The target was the lipid/polyisoprenoid-binding YceI-like domain-containing protein from Bacteroidota.

Target sequence: MKNLMLTCIVLFTTPIIAQTKTHILNTEQSVINWQGSYSFSFSEHRGTVQFKKGSLITTDGNIINGTFVIDMTTISNEDYLKGWGPVKHLRNKDFFDVDSFPEASLVITSINYFKNTNTHEVFANLKIKGISKPVKFYANVDGNKKTFKTKFIIDRTRWGITYNNELKDKTISDAVEFDVLLQF

Starting nanobody, numbered sequentially along the chain: QVQLVESGGGSVQAGGSLRLSCAASGTTLSNYRLGWFRQAPGKEREGVAALIPVLGLAYYADSVKGRFTVSLDNAKNTVYLQMNSLKPEDTALYYCAAKALFPNYNADPDRATYWGQGTQVTVSA

Structure prediction before any mutation:
């Protein structure tokens, strides 16, 4: 008589726990490039500003939140080292008033992910000069390189930054363009 | 290739009106910085109007403010300059121009400035 051994396979269901991770911004490898222009000449002024700190929160690899602090005292342009250009105006009360408002901040409020284009639609509150306003931008995220790249544009007057040149042919556009690389 | 083609120029009496058109092909103008420029004989080219459609921003030279209006028709991909109360001093060759904004870099990575061929406006006293 062959003994039939009944093997009872016990299926253990392990709970799937959401993995929430905090990703700390590498401020030295991250860059904010800004560009301003004149209204009528298509000439541009370019510069940088540095992050003070930042973090991004993911759940199961999905971005759910992020908080970033920008050190406004680091604002510069290409002409600064030559003693020319608008850096004095950028720091003054009639512009960013960096002595009173040494930090700007961005807090992500929601994100929509579009799988077909691998694009994140990001909604955030941007605080500049003590004024918080909603912004929307699109970002490309590379999980392998741990990079977050975005290009967007703002109307600086939404933050009360209304300085303009008194020379008529050098009227400054209200548009400010940003090209941002976040490295984590 | 981005191309801009102006039309709508011509001769008009002082106090008259013209509408210039600038039709674009090879791109969508809503993500561009747009401008109208003019050059009279013996003078430097000057900015007349500028438009940043994505922000709803429009700018006008003092000499035309209140008389000229810039607009974009997204459906026709055409930027307009409505010129009212024309003066002999408005006589010039008018150009439209476009330059990509940062959000449009992927479509136009060189960010060249594109110019139309120009259209003549002549205003008689």
């Amino acid at each position: 008589m062959k003994n039939l051994m009944l093997t009872c396979i016990v299926l253990f269901t392990t709970p799937i726990i959401a993995q929430t991770k905090t990703h700390i911004l590498n401020t030295e490898q991250s860059v904010i490039n800004w560009q301003g222009s004149y209204s009528f000449s298509f000439s541009e002024h370019r510069g940088t500003v540095q992050f003070k700190k930042g973090s991004l929160i993911t759940t199961d690899g999905n971005i759910i939140n992020g908080t970033f602090v920008i050190d406004m005292t680091t604002i510069s342009n290409e002409d600064y080292l030559k003693g020319w250009g608008p850096v004095k105006h950028l720091r003054n009360k009639d512009f960013f008033d960096v002595d009173s408002f040494p930090e700007a901040s961005l807090v992500i409020t929601s994100i929509n992910y579009f799988k077909n284009t691998n694009t994140h639609e990001v909604f955030a509150n941007l605080k500049i000069k003590g004024i918080s306003k909603p912004v929307k931008f699109y970002a490309n995220v590379d999980g392998n390189k741990k990079t977050f790249k975005t290009k967007f544009i703002i109307d600086r007057t939404r933050w009360g930054i209304t300085y303009n040149n008194e020379l008529k042919d050098k009227t400054i556009s209200d548009a400010v363009e940003f090209d941002v690389l976040l490295q984590f | 290739q981005v191309q801009l083609v102006e039309s709508g120029g011509g001769s008009v009496q002082a106090g008259g009106s013209l509408r210039l058109s600038c039709a674009a092909s090879g791109t969508t103008l809503s993500n561009y910085r747009l401008g109208w420029f003019r050059q009279a004989p013996g003078k430097e080219r000057e900015g007349v109007a500028a438009l940043i459609p994505v922000l709803g921003l429009a700018y006008y030279a003092d000499s035309v403010k209140g008389r000229f209006t810039v607009s974009l028709d997204n459906a026709k991909n055409t930027v307009y300059l409505q010129m009212n109360s024309l003066k002999p001093e408005d006589t010039a060759l008018y150009y439209c121009a476009a330059k990509a904004l940062f959000p449009n870099y992927n479509a136009d990575p060189d960010r060249a400035t594109y110019w139309g061929q120009g259209t003549q406006v002549t205003v008689s006293a």

All structures and binding effects here are model predictions, and experiments might show something different.

The first variant carried Leu34Met+Tyr59Phe+Ala98Val+Phe102Gly. The nanobody's Leu34 and Ala98 had grazed target Phe42, while Tyr59 in CDR2 lay against target Ser39 and Phe40 and hydrogen-bonded to Asp174. Phe102 in CDR3 covered target Gln35, Glu177, Phe178 and Asp179. For this variant, predicted binding deteriorated sharply, and no reliable complex emerged. Losing both a hydroxyl and a ring may have mattered, but the mutations could not be judged separately.

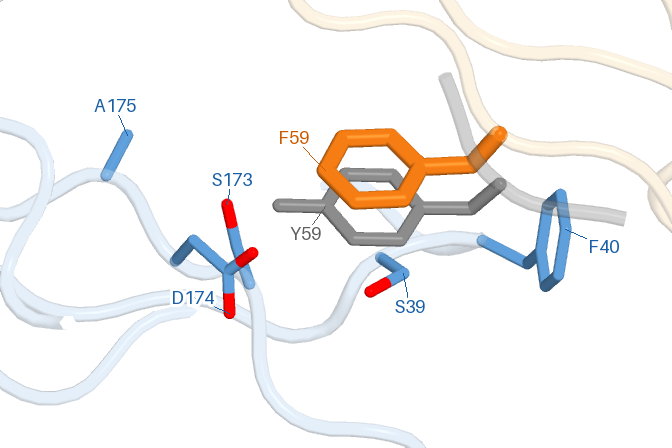
Tyr59Phe near target Ser39, Phe40 and Asp174, with the old side chain gray, the new one orange and target residues blue. In every panel, a dashed line is a polar contact in that particular model; the text goes by what most predictions agree on, which may be fewer bonds.

Phe102Arg changed only the ring lying across target Gln35 and Glu177 to Asp179. This variant was predicted to bind far worse. Arginine retained a backbone hydrogen bond to Glu177 but lost the packing and formed no salt bridge, suggesting that nearby acids were not enough to make a positive charge useful.

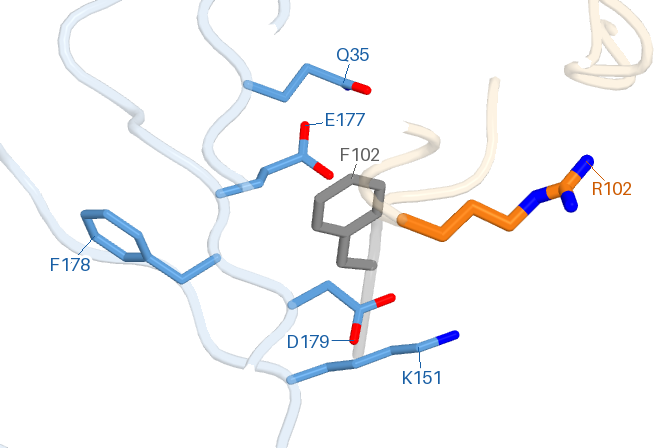
Phe102Arg near target Gln35, Glu177 and Asp179.

Next came Arg33His+Lys99Trp+Leu101Arg+Pro103Trp. Arg33 in CDR1 and Lys99 in CDR3 had formed salt bridges with target Glu177 and Glu44, respectively. Leu101 touched target Ile153 and Glu177, and Pro103 touched Lys151 and Phe152. The combination appeared highly detrimental to predicted binding. It could not be placed confidently on the target, perhaps because both salt-bridging side chains were gone.

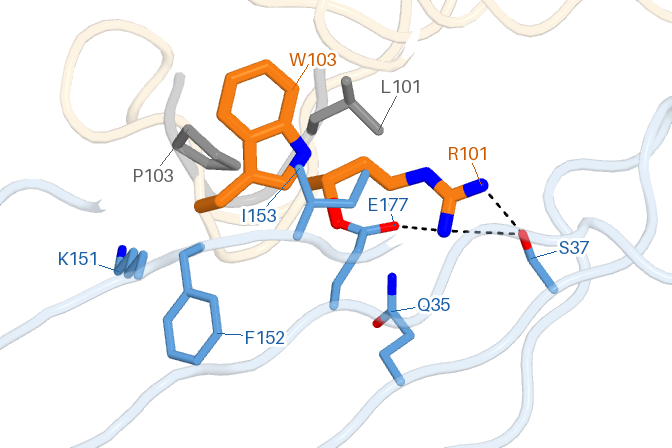
Pro103Trp and Leu101Arg near target Lys151, Phe152, Ile153 and Glu177.

Pro103Trp was then tried alone, replacing the proline beside target Lys151 and Phe152. It produced essentially unaltered binding in the model. Tryptophan rested on Lys151 only, so the position apparently tolerated bulk, and this mutation alone was unlikely to explain the preceding result.

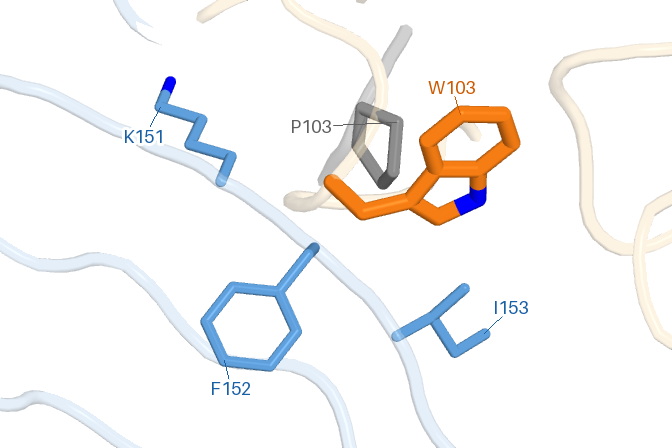
Pro103Trp near target Lys151, Phe152 and Ile153.

Phe102Val shortened the side chain spanning target Gln35 and Glu177 to Asp179. Computed affinity turned out lower. The backbone bond to Glu177 survived and the nanobody's Lys99 gained packing against target Glu44, but valine was probably too short to replace the ring's contacts.

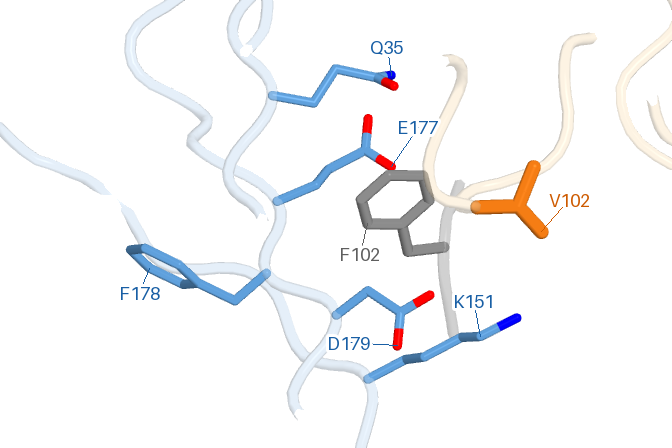
Phe102Val near target Gln35, Glu177 and Phe178.

Tyr59His altered the residue that touched target Ser39 and Phe40 and hydrogen-bonded to both the side chain and backbone of Asp174. For this variant, modelled binding persisted roughly unchanged. Histidine still touched Asp174 but hydrogen-bonded to Ser39 instead, and the nanobody's Trp115 gained contact with target Phe42. These gains may have offset the lost bonds.

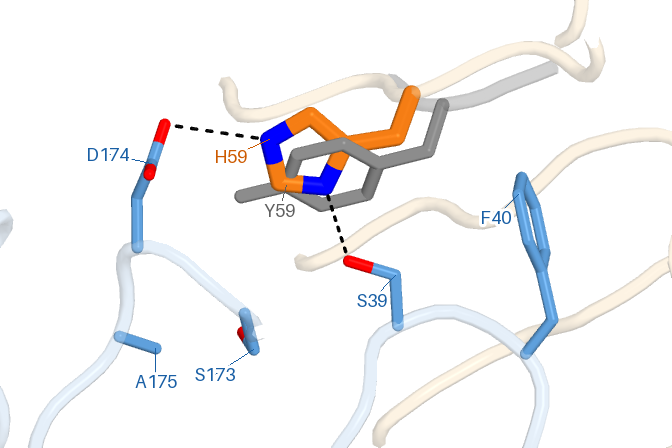
Tyr59His near target Ser39, Phe40 and Asp174.

Lys99Val replaced a lysine that lay on target Phe42 and paired with Glu44. The variant was predicted to bind much worse. Valine kept the Phe42 contact but could form no salt bridge, which was probably the main cost. The nanobody's Leu57 and Phe102 also lost contact with target Asp155 and Gln35, respectively.

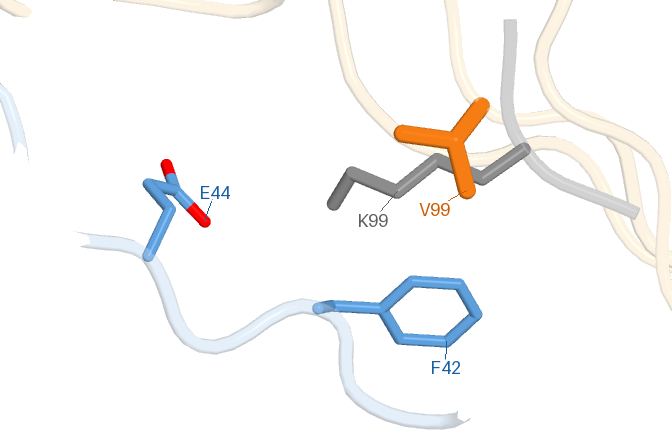
Lys99Val near target Phe42 and Glu44.

Arg33Glu+Phe102Leu changed both residues' dealings with target Glu177, which Arg33 had met through a salt bridge and Phe102 through packing. Arg33 had also contacted target Ser37 and Phe42. The pair appeared severely detrimental to computed binding and yielded no dependable pose. Placing a negative charge near Glu177 was a plausible cause, though it was not tested alone.

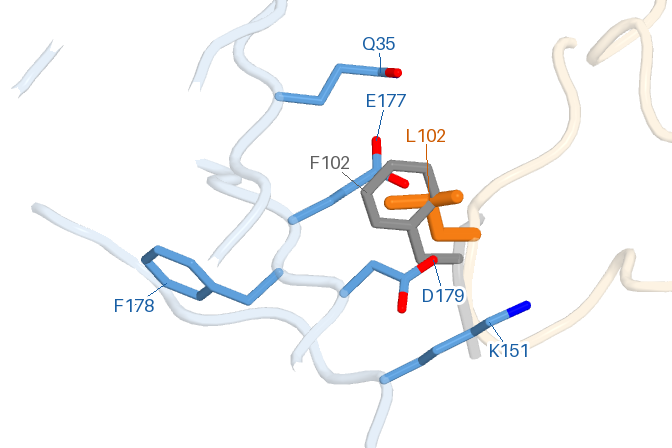
Phe102Leu near target Gln35, Glu177 and Asp179.

Pro103Leu revisited the CDR3 position against target Lys151 and Phe152. What it produced was tighter predicted binding, and it became the parent sequence. Leucine reached target Ile153, which neither proline nor tryptophan had packed against. A flexible aliphatic side chain seemed well matched to that hydrophobic spot.

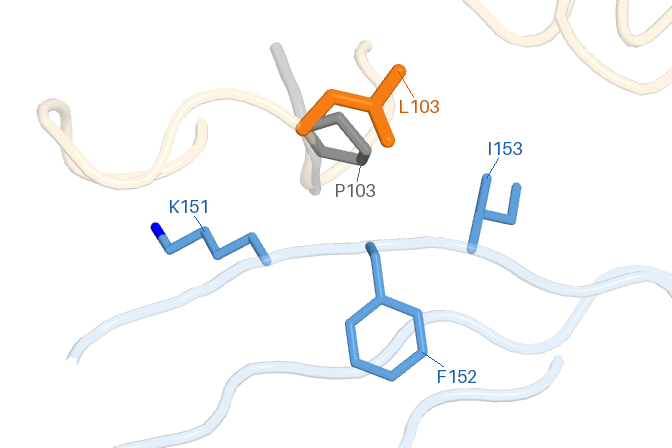
Pro103Leu near target Lys151, Phe152 and Ile153.

Phe102Leu+Tyr105Val replaced two CDR3 rings. In the parent sequence, both touched target Lys151, and Phe102 also covered Gln35 and Glu177. Predicted affinity turned out higher, and both mutations were carried forward. Leu102 held only the backbone bond to Glu177 in this model, while Val105 touched target Thr150 as well as Lys151. The contacts did not clearly explain the gain, but an aromatic residue at 102 was evidently dispensable in this setting.

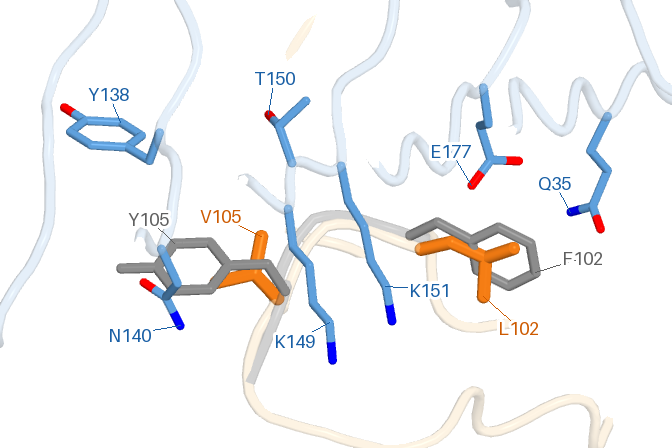
Phe102Leu and Tyr105Val near target Gln35, Thr150, Lys151 and Glu177.

Val105Pro+Ala107Ser changed the valine on target Thr150 and Lys151 and an alanine whose backbone hydrogen-bonded to Lys151. For this variant, computed binding stayed about level, so the parent sequence was retained. Proline touched target Tyr138, Ala139 and Thr150, while serine preserved the backbone bond. The loop seemed to trade one set of contacts for a comparable one.

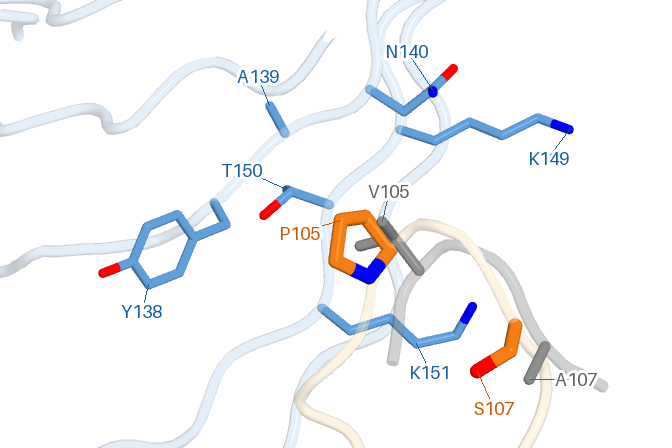
Val105Pro and Ala107Ser near target Tyr138, Thr150 and Lys151.

Leu101Tyr enlarged the CDR3 residue resting on target Ile153 and Glu177. The variant was predicted to bind far worse. Tyrosine touched the same partners, although the nanobody's Leu57 lost contact with target Asp174. These small changes hardly accounted for the drop, and the rigid ring may simply have fitted poorly.

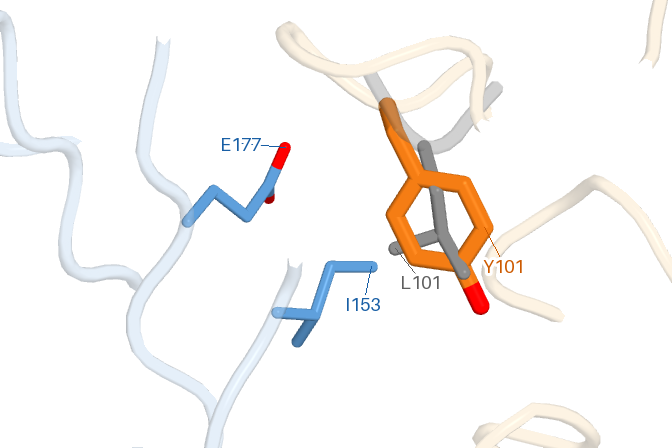
Leu101Tyr near target Ile153 and Glu177.

Ser30Arg+Ile52Val+Ala97Gly+Thr113Val spanned all three CDRs. Ser30 had no consistent partner, Ile52 brushed target Ile153, Ser173 and Ala175, and both Ala97 and Thr113 lay against target Phe42. The set appeared beneficial to predicted binding and became the parent sequence. Arg30 found no stable contact, Val52 skimmed Ile153, and Gly97 only grazed Phe42. Val113 kept its packing, and the nanobody's Leu57 shifted from target Asp155 to Ala175. Valine may have suited the Phe42 ring better than polar threonine, but no single mutation could be credited.

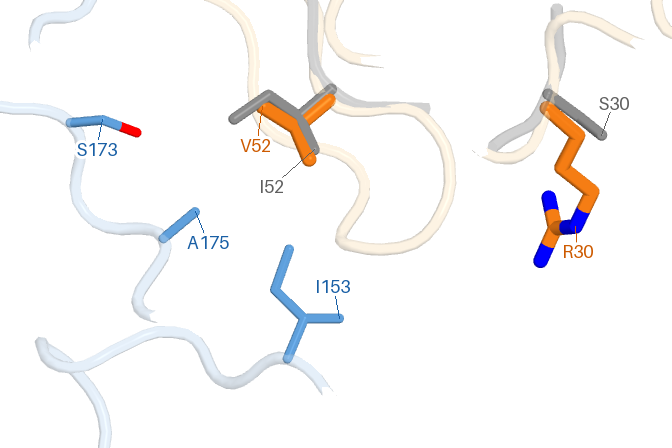
Ile52Val and Ser30Arg, with target Ile153, Ser173 and Ala175.

Val54Ala+Val105Glu replaced valines touching target Ile153 and Lys151, respectively. It produced little change in modelled binding and was not adopted. Glu105 formed a salt bridge with Lys151 but also approached the like charge of target Asp179. Ala54 scarcely reached Ile153, and the nanobody's Asp62 lost its salt bridge to target Lys168, so gains and losses may have cancelled.

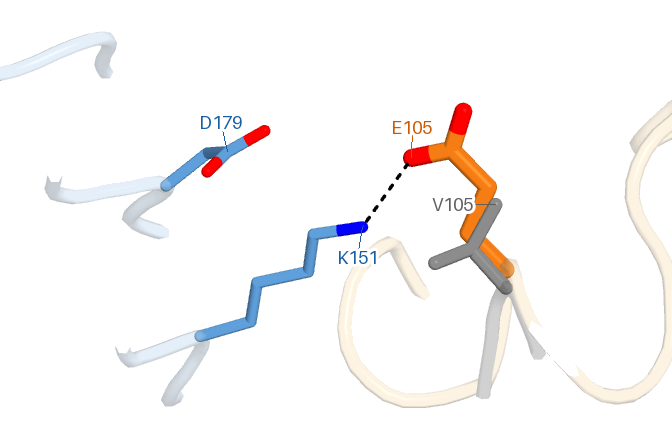
Val105Glu near target Lys151 and Asp179.

In Leu57Arg+Leu101Phe+Val105Ala+Val113Ile, the CDR2 leucine had rested on target Asp174 and Ala175. Leu101 had touched target Ile153 and Glu177, Val105 had touched Lys151, and Val113 had touched Phe42. Computed affinity turned out lower. Arg57 formed salt bridges with target Asp155 and Asp174, and Phe101 and Ile113 kept the old partners. However, Ala105 largely withdrew, and the nanobody's Leu55 lost target Ile153 and Ile154. The new charge pairs apparently did not make up for poorer hydrophobic packing.

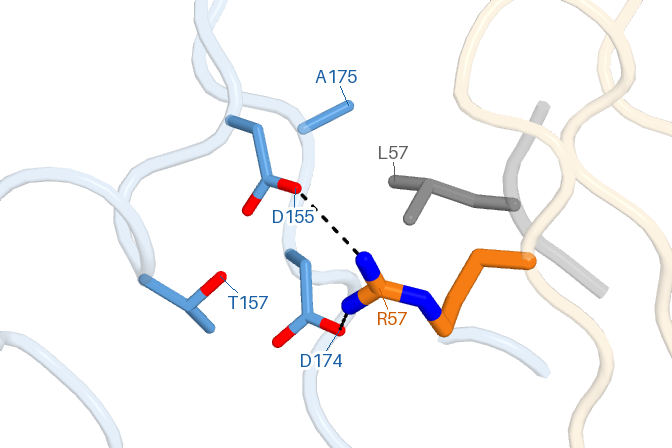
Leu57Arg near target Asp155, Asp174 and Ala175.

Another variant combined Arg33Phe+Ala50Met+Leu57Met+Tyr59Ser. By now Arg33 hydrogen-bonded to target Ser37 and the backbones of Tyr38 and Ser41, and paired with Glu44. Ala50 touched target Phe40, while Leu57 and Tyr59 both contacted Asp174. For this variant, predicted binding deteriorated. Phe33 and Met50 lay against target Phe42 and Met57 reached Asp155, but Ser59 retained only Phe40. The added packing probably could not replace the polar networks of arginine and tyrosine.

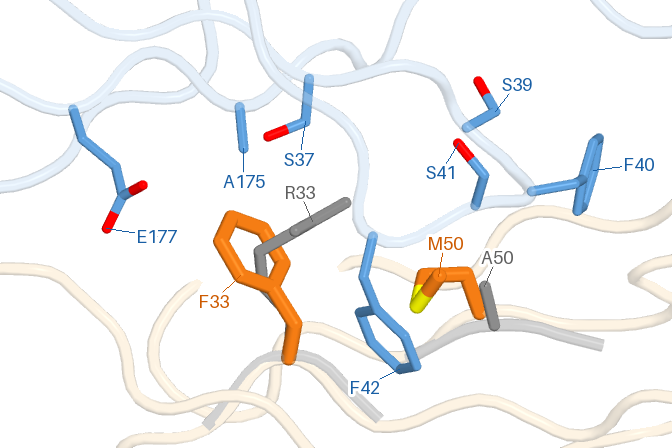
Arg33Phe and Ala50Met near target Ser37, Phe40, Phe42 and Glu177.

Leu57Phe+Leu101Val exchanged the leucines on target Asp174 and Ala175 and on Ile153 and Glu177, respectively. The variant was expected to bind much worse. Both replacements kept those partners, and Phe57 added target Asp155. Elsewhere, the nanobody's Leu102 lost packing it had acquired against target Gln35 and Glu177, and Arg33 lost its bond to Tyr38. Altered side-chain shapes may have unsettled neighboring contacts.

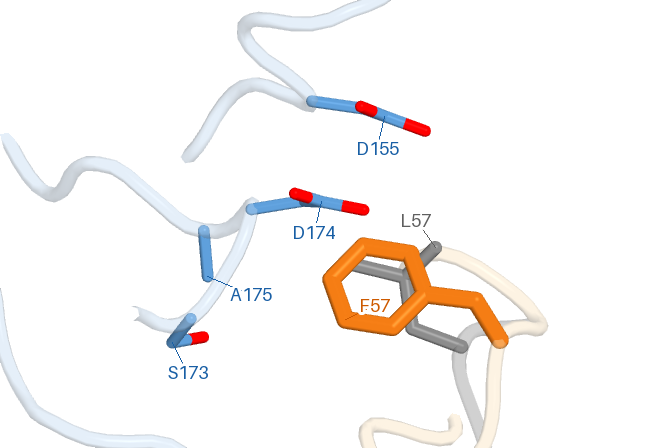
Leu57Phe near target Asp155, Asp174 and Ala175.

Ala50Asp+Leu102Glu introduced acids where alanine had touched target Phe40 and leucine had packed against Gln35 and Glu177. The pair appeared detrimental to modelled binding. Asp50 touched target Ser39 and Phe40 and hydrogen-bonded to the Phe40 backbone, but Glu102 kept only its backbone bond, and the nanobody's Arg33 lost its salt bridge to target Glu44. Extra negative charge probably suited this acid-rich surface poorly.

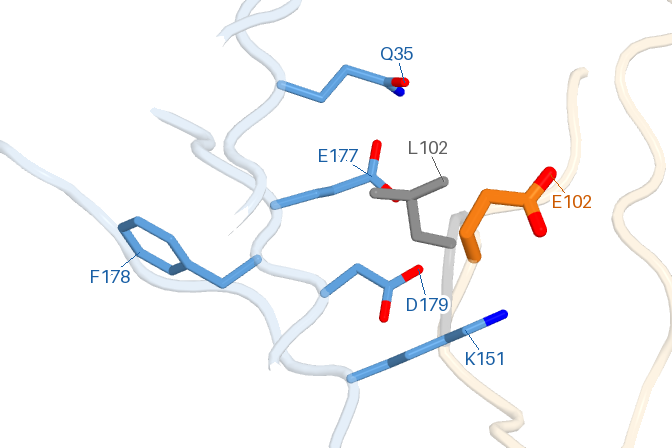
Leu102Glu near target Gln35, Glu177 and Asp179.

The best design overall carried Ser30Arg+Ile52Val+Ala97Gly+Phe102Leu+Pro103Leu+Tyr105Val+Thr113Val. It was predicted to bind far better than the starting nanobody, with a confidently modelled interface.

Final sequence: QVQLVESGGGSVQAGGSLRLSCAASGTTLRNYRLGWFRQAPGKEREGVAALVPVLGLAYYADSVKGRFTVSLDNAKNTVYLQMNSLKPEDTALYYCGAKALLLNVNADPDRAVYWGQGTQVTVSA

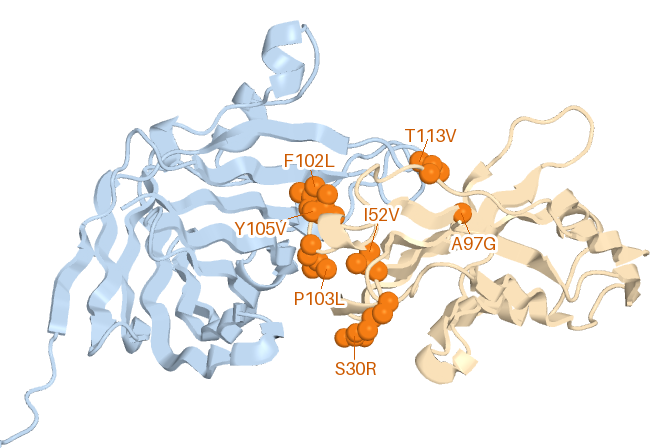
The final complex, with the target pale blue, the nanobody pale orange and side chains differing from the start shown as orange spheres.

The predictions favored a binder that surrounded target Phe40 and Phe42 with nonpolar side chains, here Phe37, Ala50, Val113 and Trp115. They also favored positive charge near target Glu44, most clearly from Lys99 and probably from Arg33, which supplied hydrogen bonds too. Around target Ile153, aliphatic residues were preferred: the binder's Val54, Leu55, Leu101 and Leu103, with Leu103 the one gain isolated by a single mutation. Beside target Asp174, the best design kept Leu57, while position 59 accepted either tyrosine or histidine as a polar ring.

Position 102 did best with phenylalanine or leucine, and position 105 was comparatively permissive. The predictions argued against removing the charge at 99, putting arginine or valine at 102, or replacing Leu101, and more tentatively against acids at 33, 50 or 102. New salt bridges offered no predicted advantage in variants that also gave up hydrophobic packing.